# Design review: a nanobody against a lipocalin-like domain

The site on this lipocalin-like domain-containing protein from Pseudomonadota is a stretch of β-strands and loops where acidic side chains lie close to basic ones and to a few hydrophobic residues. A binder has to cover that mixed surface while finding partners for the polar groups it takes away from water.

Target sequence: MAVSKKLSGVVIFLLLTLTACHNQKNHTNHPLIGAWYLASVAWISDEQTQRIEQAQPALFLFNKSHYSLMWSPKQSPRVPFEDLSNPTQEEILQGFRSIVFNAGTYQVLGNQITATAEVAKVPGFEGGQQFYHFKMEKDKLILTMYDETYPDGSKPKWSGQWETEFTLVKVKP

Starting nanobody (VHH): DVQLQASGGGSVQAGGSLRLSCVASQNDAFKYRTGWYRQVPGSQRERVALISLDVPRYAGSVEGRFTISRDNAKNSIYLQMNNLKPEDSAVYYCRARDDNIYWGQGTQVTVSS

Here is the predicted structure of the unmutated complex.
Amino acid sequence: MAVSKKLSGVVIFLLLTLTACHNQKNHTNHPLIGAWYLASVAWISDEQTQRIEQAQPALFLFNKSHYSLMWSPKQSPRVPFEDLSNPTQEEILQGFRSIVFNAGTYQVLGNQITATAEVAKVPGFEGGQQFYHFKMEKDKLILTMYDETYPDGSKPKWSGQWETEFTLVKVKP
Amino acid sequence: DVQLQASGGGSVQAGGSLRLSCVASQNDAFKYRTGWYRQVPGSQRERVALISLDVPRYAGSVEGRFTISRDNAKNSIYLQMNNLKPEDSAVYYCRARDDNIYWGQGTQVTVSS
């Protein structure tokens, strides 16, 4: 039918144009994909830098569309529960405070990442977003969180004041 | 230890332009929250412009008129100041960071009405 051929030609041309515009969101050719260990972490503000030179065990995972990260913000190893099955209230509190995790979807635009949490350490953060800049330095991935938005659209009090810089090393297969 | 050398200040009439330069003695001196501050006598230094993560940010009073840039090959940052106003008169300081904070010596900008 002549109408369907003309519409298919016009749609193909318009889709190629739209595909070129949408291909700026390229998830498949960026260096993020893989598994990463955390070597070091720094918190950076206008006035100070706080640094852990040898970070605690951590794992950052990126596939084409999803991420998962877990790490400890502590200088020292996490304190084991005395009885792993039956921790005290204080052990639970210290355990909660010594780990950071979230996972969800992400999009890349240039060297910037918008990550949307679907699972998070902090109950109620699901749907929140974290904003990162990334770059490669030799074999290391430098991943810097520079802002965050709660699910309701508000921002934490530290917004604009602090950045968290992760130095990541690729997990060998 | 990082040494910073600022230059490019001077006197101009309102509406004029100046370009400030700051050269660092070490590579990667402008790695973190790096930029320009200014100080009028009797006041605290105020942030004018900074670059963090390749993103420039400006004080509201200079947005649209000032542009910060960085040239890593020359270990330099710049502040292009257009449409200058008398209230822009100050000593301008560049600042660099690693784990420590480093200041340049300052360069005077004077804008006459």

All structures and outcomes here come from a predictive model, not from measurement, and real binding may differ. Numbering is sequential along each chain and follows no antibody scheme. Each round makes substitutions in the reference, the best binder so far.

1. S52D puts a carboxylate in CDR2, where the serine hydrogen-bonds to target E163. As far as predicted binding goes, S52D is strongly detrimental. The model finds no reliable placement for the variant, plausibly because a hydrogen-bond donor has become a negative charge facing another. S52 stays.

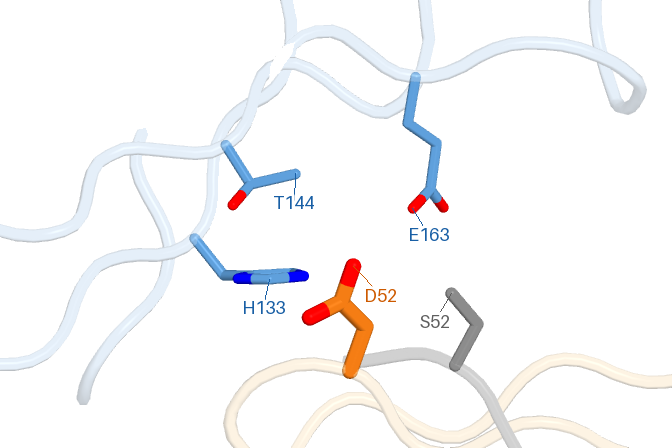
S52D beside target H133, T144 and E163, with the old side chain gray, the new one orange and target residues blue. Each close-up shows one of several predicted models, with close polar atoms joined by dashes; the discussion ignores those that don't recur across predictions.

2. R95K changes a CDR3 arginine that lies against target D46, hydrogen-bonds to its backbone and forms a salt bridge with target E47. For the R95K variant, predicted affinity relative to the reference rises. Lysine keeps the backbone bond and the salt bridge but no longer lies against D46, and binder D99 loses its packing against target T49. A slimmer cation may suit this acidic loop better, though no new contact explains the gain. R95K is carried forward.

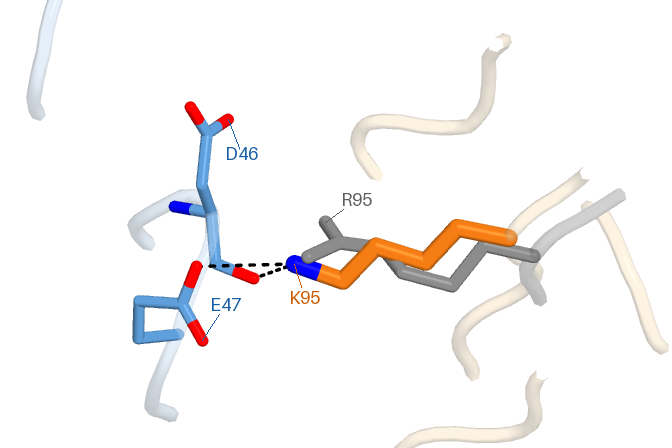
R95K with target D46 and E47.

3. S52Y+L53M+V55I alters three CDR2 residues: S52 bonds to target E163, L53 rests on target H133, T144 and Y146, and V55 grazes target Q112. The combination is flagged as probably binding far more loosely than the reference in the model. No dependable pose emerges, and this round alone cannot assign the loss to any one substitution. The reference is unchanged.

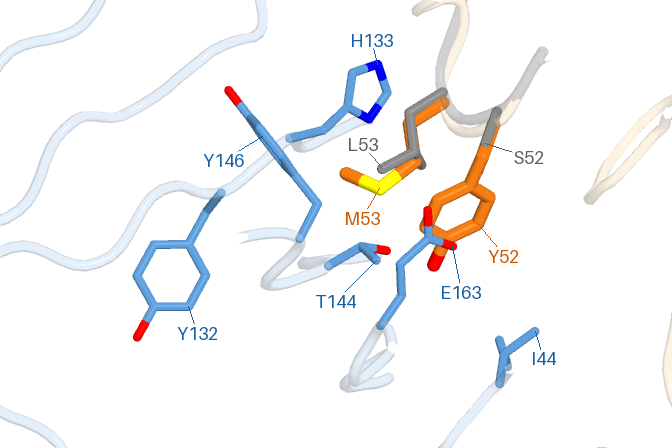
L53M and S52Y laid onto the earlier design's pose, near target I44, H133, T144, Y146 and E163.

4. R97Q replaces a CDR3 arginine that hydrogen-bonds to target T49 and the backbone of target S45 and Q48, and also leans on Q48. In this model, R97Q appears to leave the binder worse at binding the target. Glutamine keeps the S45 and T49 bonds but lets go of Q48. Binder Y37 picks up target D46 and binder L53 reaches target F134, while binder Y32 loses its contacts with target I44 and E165. Those losses may outweigh the gains in this background, and the substitution is not adopted.

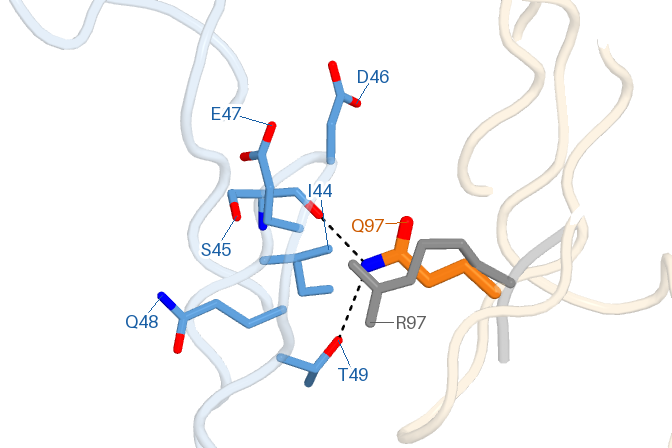
R97Q alongside the target segment from I44 to T49.

5. S52Y, on its own, exchanges the small serine bonded to target E163 for a large aromatic residue. For modelled binding, S52Y is severely detrimental. The variant has no trustworthy pose, suggesting that the ring is hard to accommodate with the rest of the binder as it stands. This substitution could be enough to account for round 3. The reference keeps serine.

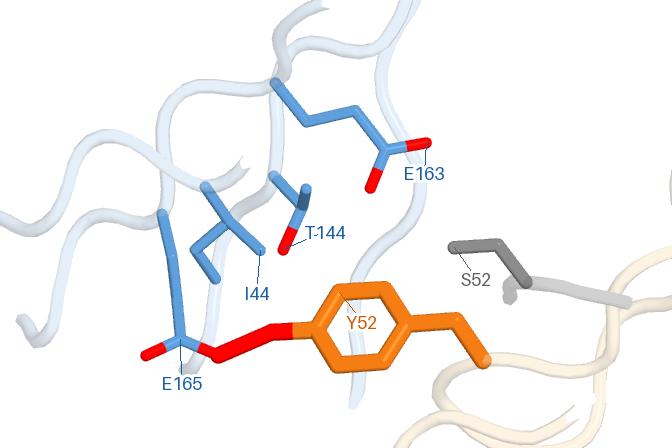
S52Y with target I44, T144, E163 and E165.

6. V55I adds one carbon to the CDR2 valine that only brushes target Q112. For this variant, computed affinity rises above that of the reference. Isoleucine settles against target Y146, so the extra reach probably gives a marginal residue a useful hydrophobic contact. V55I joins R95K in the reference.

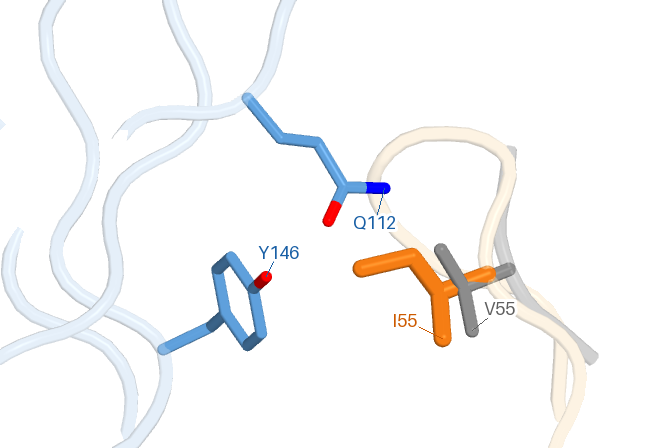
V55I with target Q112 and Y146.

7. S52Y+L53M+R97Q changes CDR2 and CDR3 together. Beforehand, S52 bonds to target E163, L53 covers target H133, T144 and Y146, and R97 bonds to target T49 and the S45 and Q48 backbone. The prediction flags this variant as probably tighter than the reference. Y52 lies against target I44 and T144 and hydrogen-bonds to T144 and E165, while M53 spreads over target H133, F134, I142 and T144. Q97 keeps the S45 and T49 bonds. Elsewhere, binder Y37 engages target D46, binder D54 gains a salt bridge with target K135, and binder R33 releases target S45, G160 and Q161. Only R97Q separates this sequence from that of round 3, yet it hurts in round 4, so its effect depends on the other residues. A small shift in how the binder sits may make room for the tyrosine, but the contacts do not establish this. All three substitutions are carried forward.

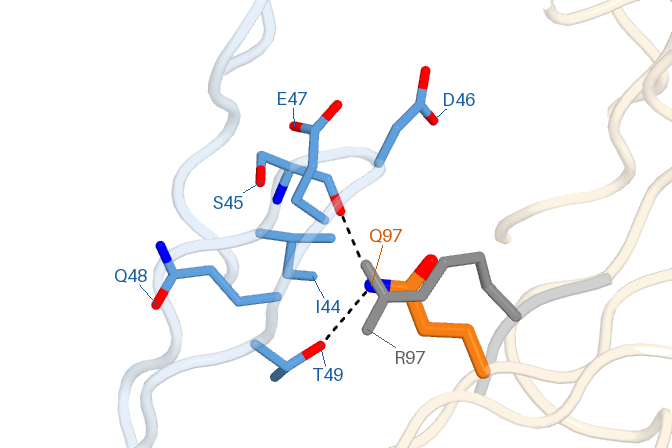
R97Q, one of this round's substitutions, with target I44, S45, D46, E47, Q48 and T49.

8. Y32V+Y52F+I101P touches every CDR. Y32 packs against target I44 and E165 and bonds to R51 and E165; Y52 contacts target I44, T144 and E165; I101 rests on target E47. In this model, the set appears to leave the binder much worse at binding. It cannot be placed with confidence. Losing both hydroxyls, shrinking residue 32 and constraining CDR3 with proline could each contribute. None is kept.

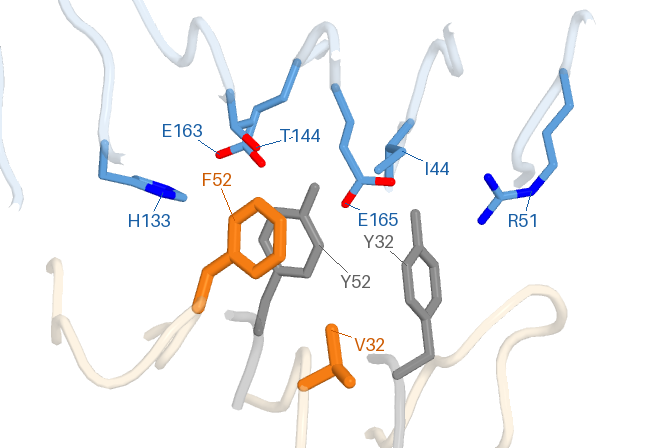
Y52F and Y32V with target I44, R51, H133, T144, E163 and E165.

9. Y52F removes only the hydroxyl from the tyrosine that hydrogen-bonds to target T144 and E165. Where predicted binding is concerned, Y52F is highly detrimental. Phenylalanine still lies on target I44 and T144 and also meets E163, but both hydrogen bonds are gone. The likely lesson is that a ring among these glutamates needs a polar tip, and packing alone cannot compensate. Y52 stays.

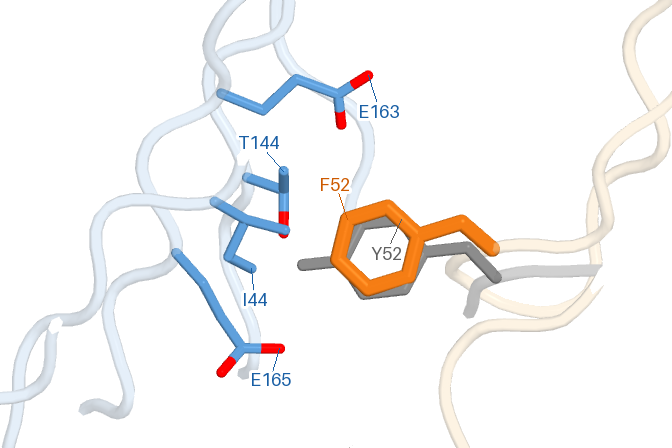
Y52F with target I44, T144, E163 and E165.

10. R33Q neutralizes a CDR1 arginine that lies along target I44 and forms a salt bridge with target D46. For the R33Q variant, expected affinity falls far below that of the reference. The model settles on no convincing complex. Glutamine is shorter and uncharged, so it probably cannot hold D46 as arginine does, and the binder's other contacts with that aspartate seem not to make up the difference. R33 stays.

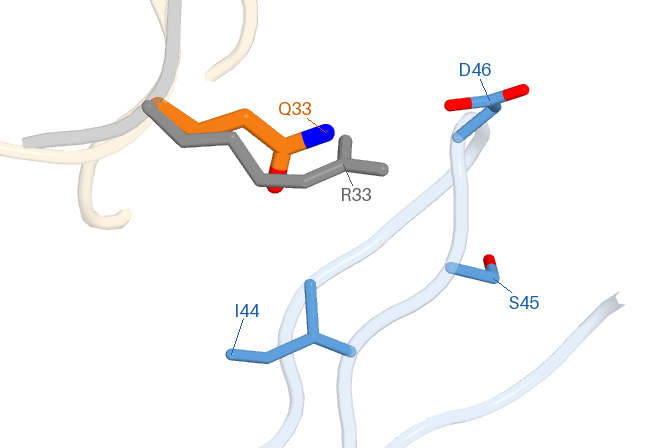
R33Q laid onto the earlier design's pose, with target I44, S45 and D46.

11. Y52L puts a branched aliphatic side chain in place of the tyrosine that covers target I44 and T144 and bonds to T144 and E165. The model flags Y52L as probably much looser than the reference. There is no reliable pose to inspect, but leucine offers neither the hydroxyl implicated in round 9 nor a flat ring, which may explain the loss. The reference stands.

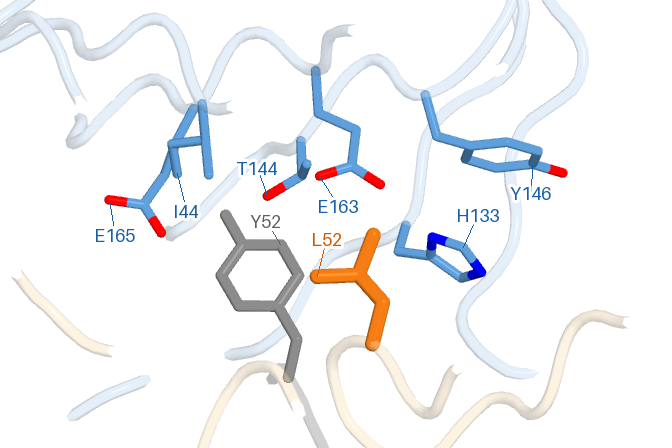
Y52L with target I44, H133, T144, Y146, E163 and E165.

12. Y32L+Y52L+D99V replaces both tyrosines that meet target I44 and E165, along with a CDR3 aspartate that pairs with target R51 but sits near the like-charged target E53. In this model, the combination appears to make binding far worse. Its placement is uncertain. Y52L alone is enough for a large loss, so the round says little about Y32L or about relieving the possible repulsion at D99. All three are dropped.

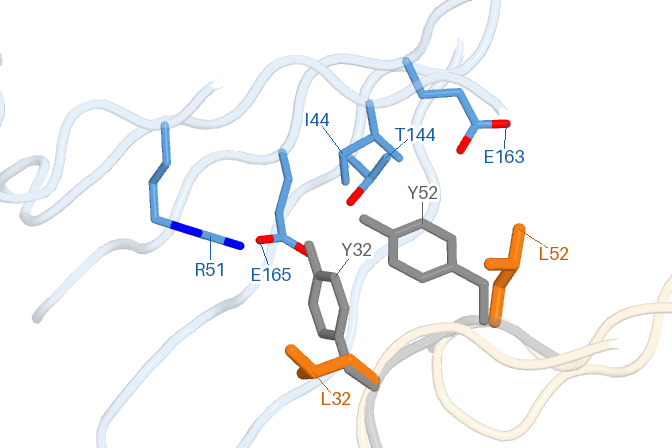
Y52L and Y32L laid onto the earlier design's pose, with target I44, R51, T144, E163 and E165.

13. Y32D+Y52N+M53L puts short polar residues in place of the tyrosines at target I44 and E165, and restores leucine where methionine spans target H133, F134, I142 and T144. As far as computed binding goes, the set is very detrimental. No credible pose results. The shorter side chains probably cover I44 poorly, and binder D32 may repel target E165, but the individual effects cannot be separated. The reference is retained.

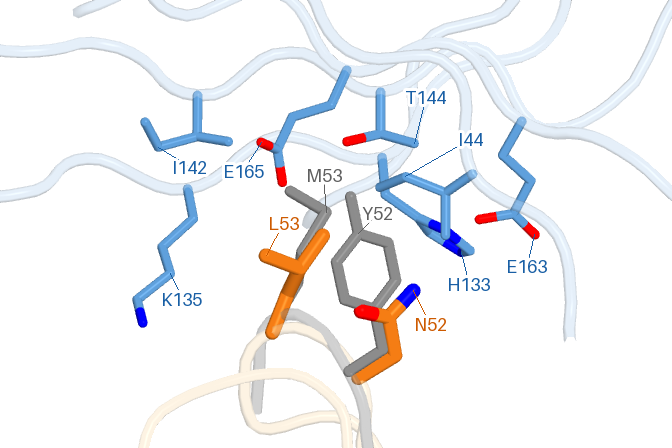
M53L and Y52N laid onto the earlier design's pose, near target I44, H133, I142, T144 and E165.

14. D54N converts the CDR2 aspartate paired with target K135 into a neutral amide. For the D54N variant, predicted affinity relative to the reference falls. Asparagine makes only glancing contact with K135. Since the two side chains are nearly the same size, the lost charge is the likely cause. D54 stays.

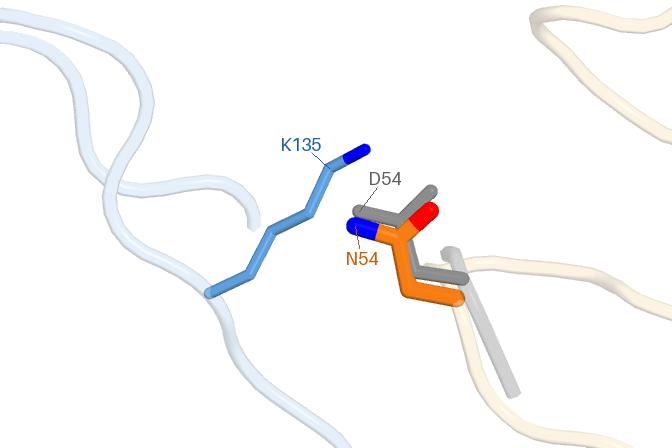
D54N with target K135.

15. Y32F takes the hydroxyl from the CDR1 tyrosine that bonds to target R51 and E165 and rests against I44 and E165. Y32F is flagged in the prediction as probably looser than the reference. The ring keeps its packing, and binder Y52 gains contact with target E163, but residue 32 loses both hydrogen bonds. This hydroxyl therefore appears useful, though less critical than that of Y52. Y32 stays.

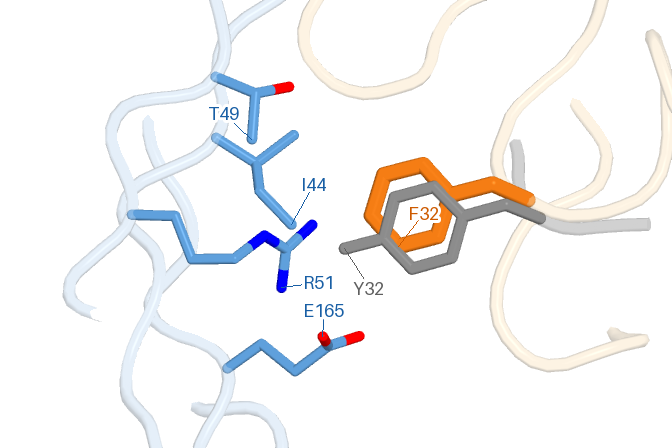
Y32F with target I44, T49, R51 and E165.

The best design overall comes from round 7 and carries S52Y+L53M+V55I+R95K+R97Q. It is predicted to bind far better than the starting nanobody, with moderate confidence in the modelled interface.

Final sequence: DVQLQASGGGSVQAGGSLRLSCVASQNDAFKYRTGWYRQVPGSQRERVALIYMDIPRYAGSVEGRFTISRDNAKNSIYLQMNNLKPEDSAVYYCKAQDDNIYWGQGTQVTVSS

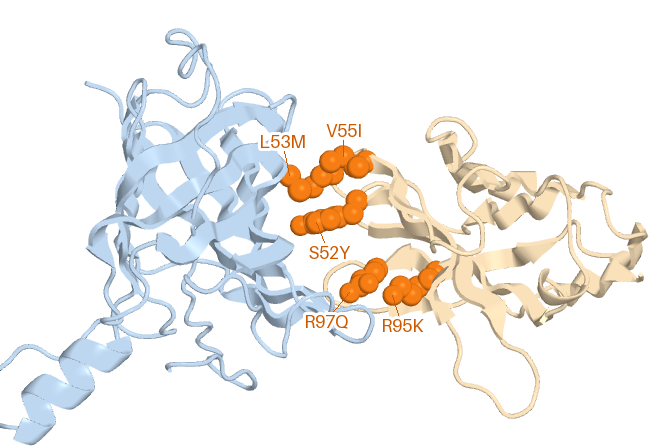
The final complex, with the target pale blue, the binder pale orange and side chains that differ from the start as orange spheres.

The predictions favor a binder that combines packing with hydrogen bonding around target I44 and E165. Tyrosines at binder positions 32 and 52 supply both, and phenylalanine is an inferior replacement at either. Nearby, hydrophobic binder residues M53 and I55 suit the patch around target H133, which both touch in the final model.

They also favor matched charges: arginine at binder position 33 for target D46, aspartate at 54 for target K135, and lysine over arginine at 95, bonded to the D46 backbone. The model further places framework Y37 and R47 at target D46, binder R57 at target E163 and binder D99 at target R51, though none of these is tested alone.

The changes to avoid are stripping the tyrosine hydroxyls, neutralizing binder R33 or D54, and putting aspartate or leucine at 52. Binder Y52 and Q97 are best kept together with M53 and I55, since each is predicted to weaken binding when introduced singly and they are favored only in that combination.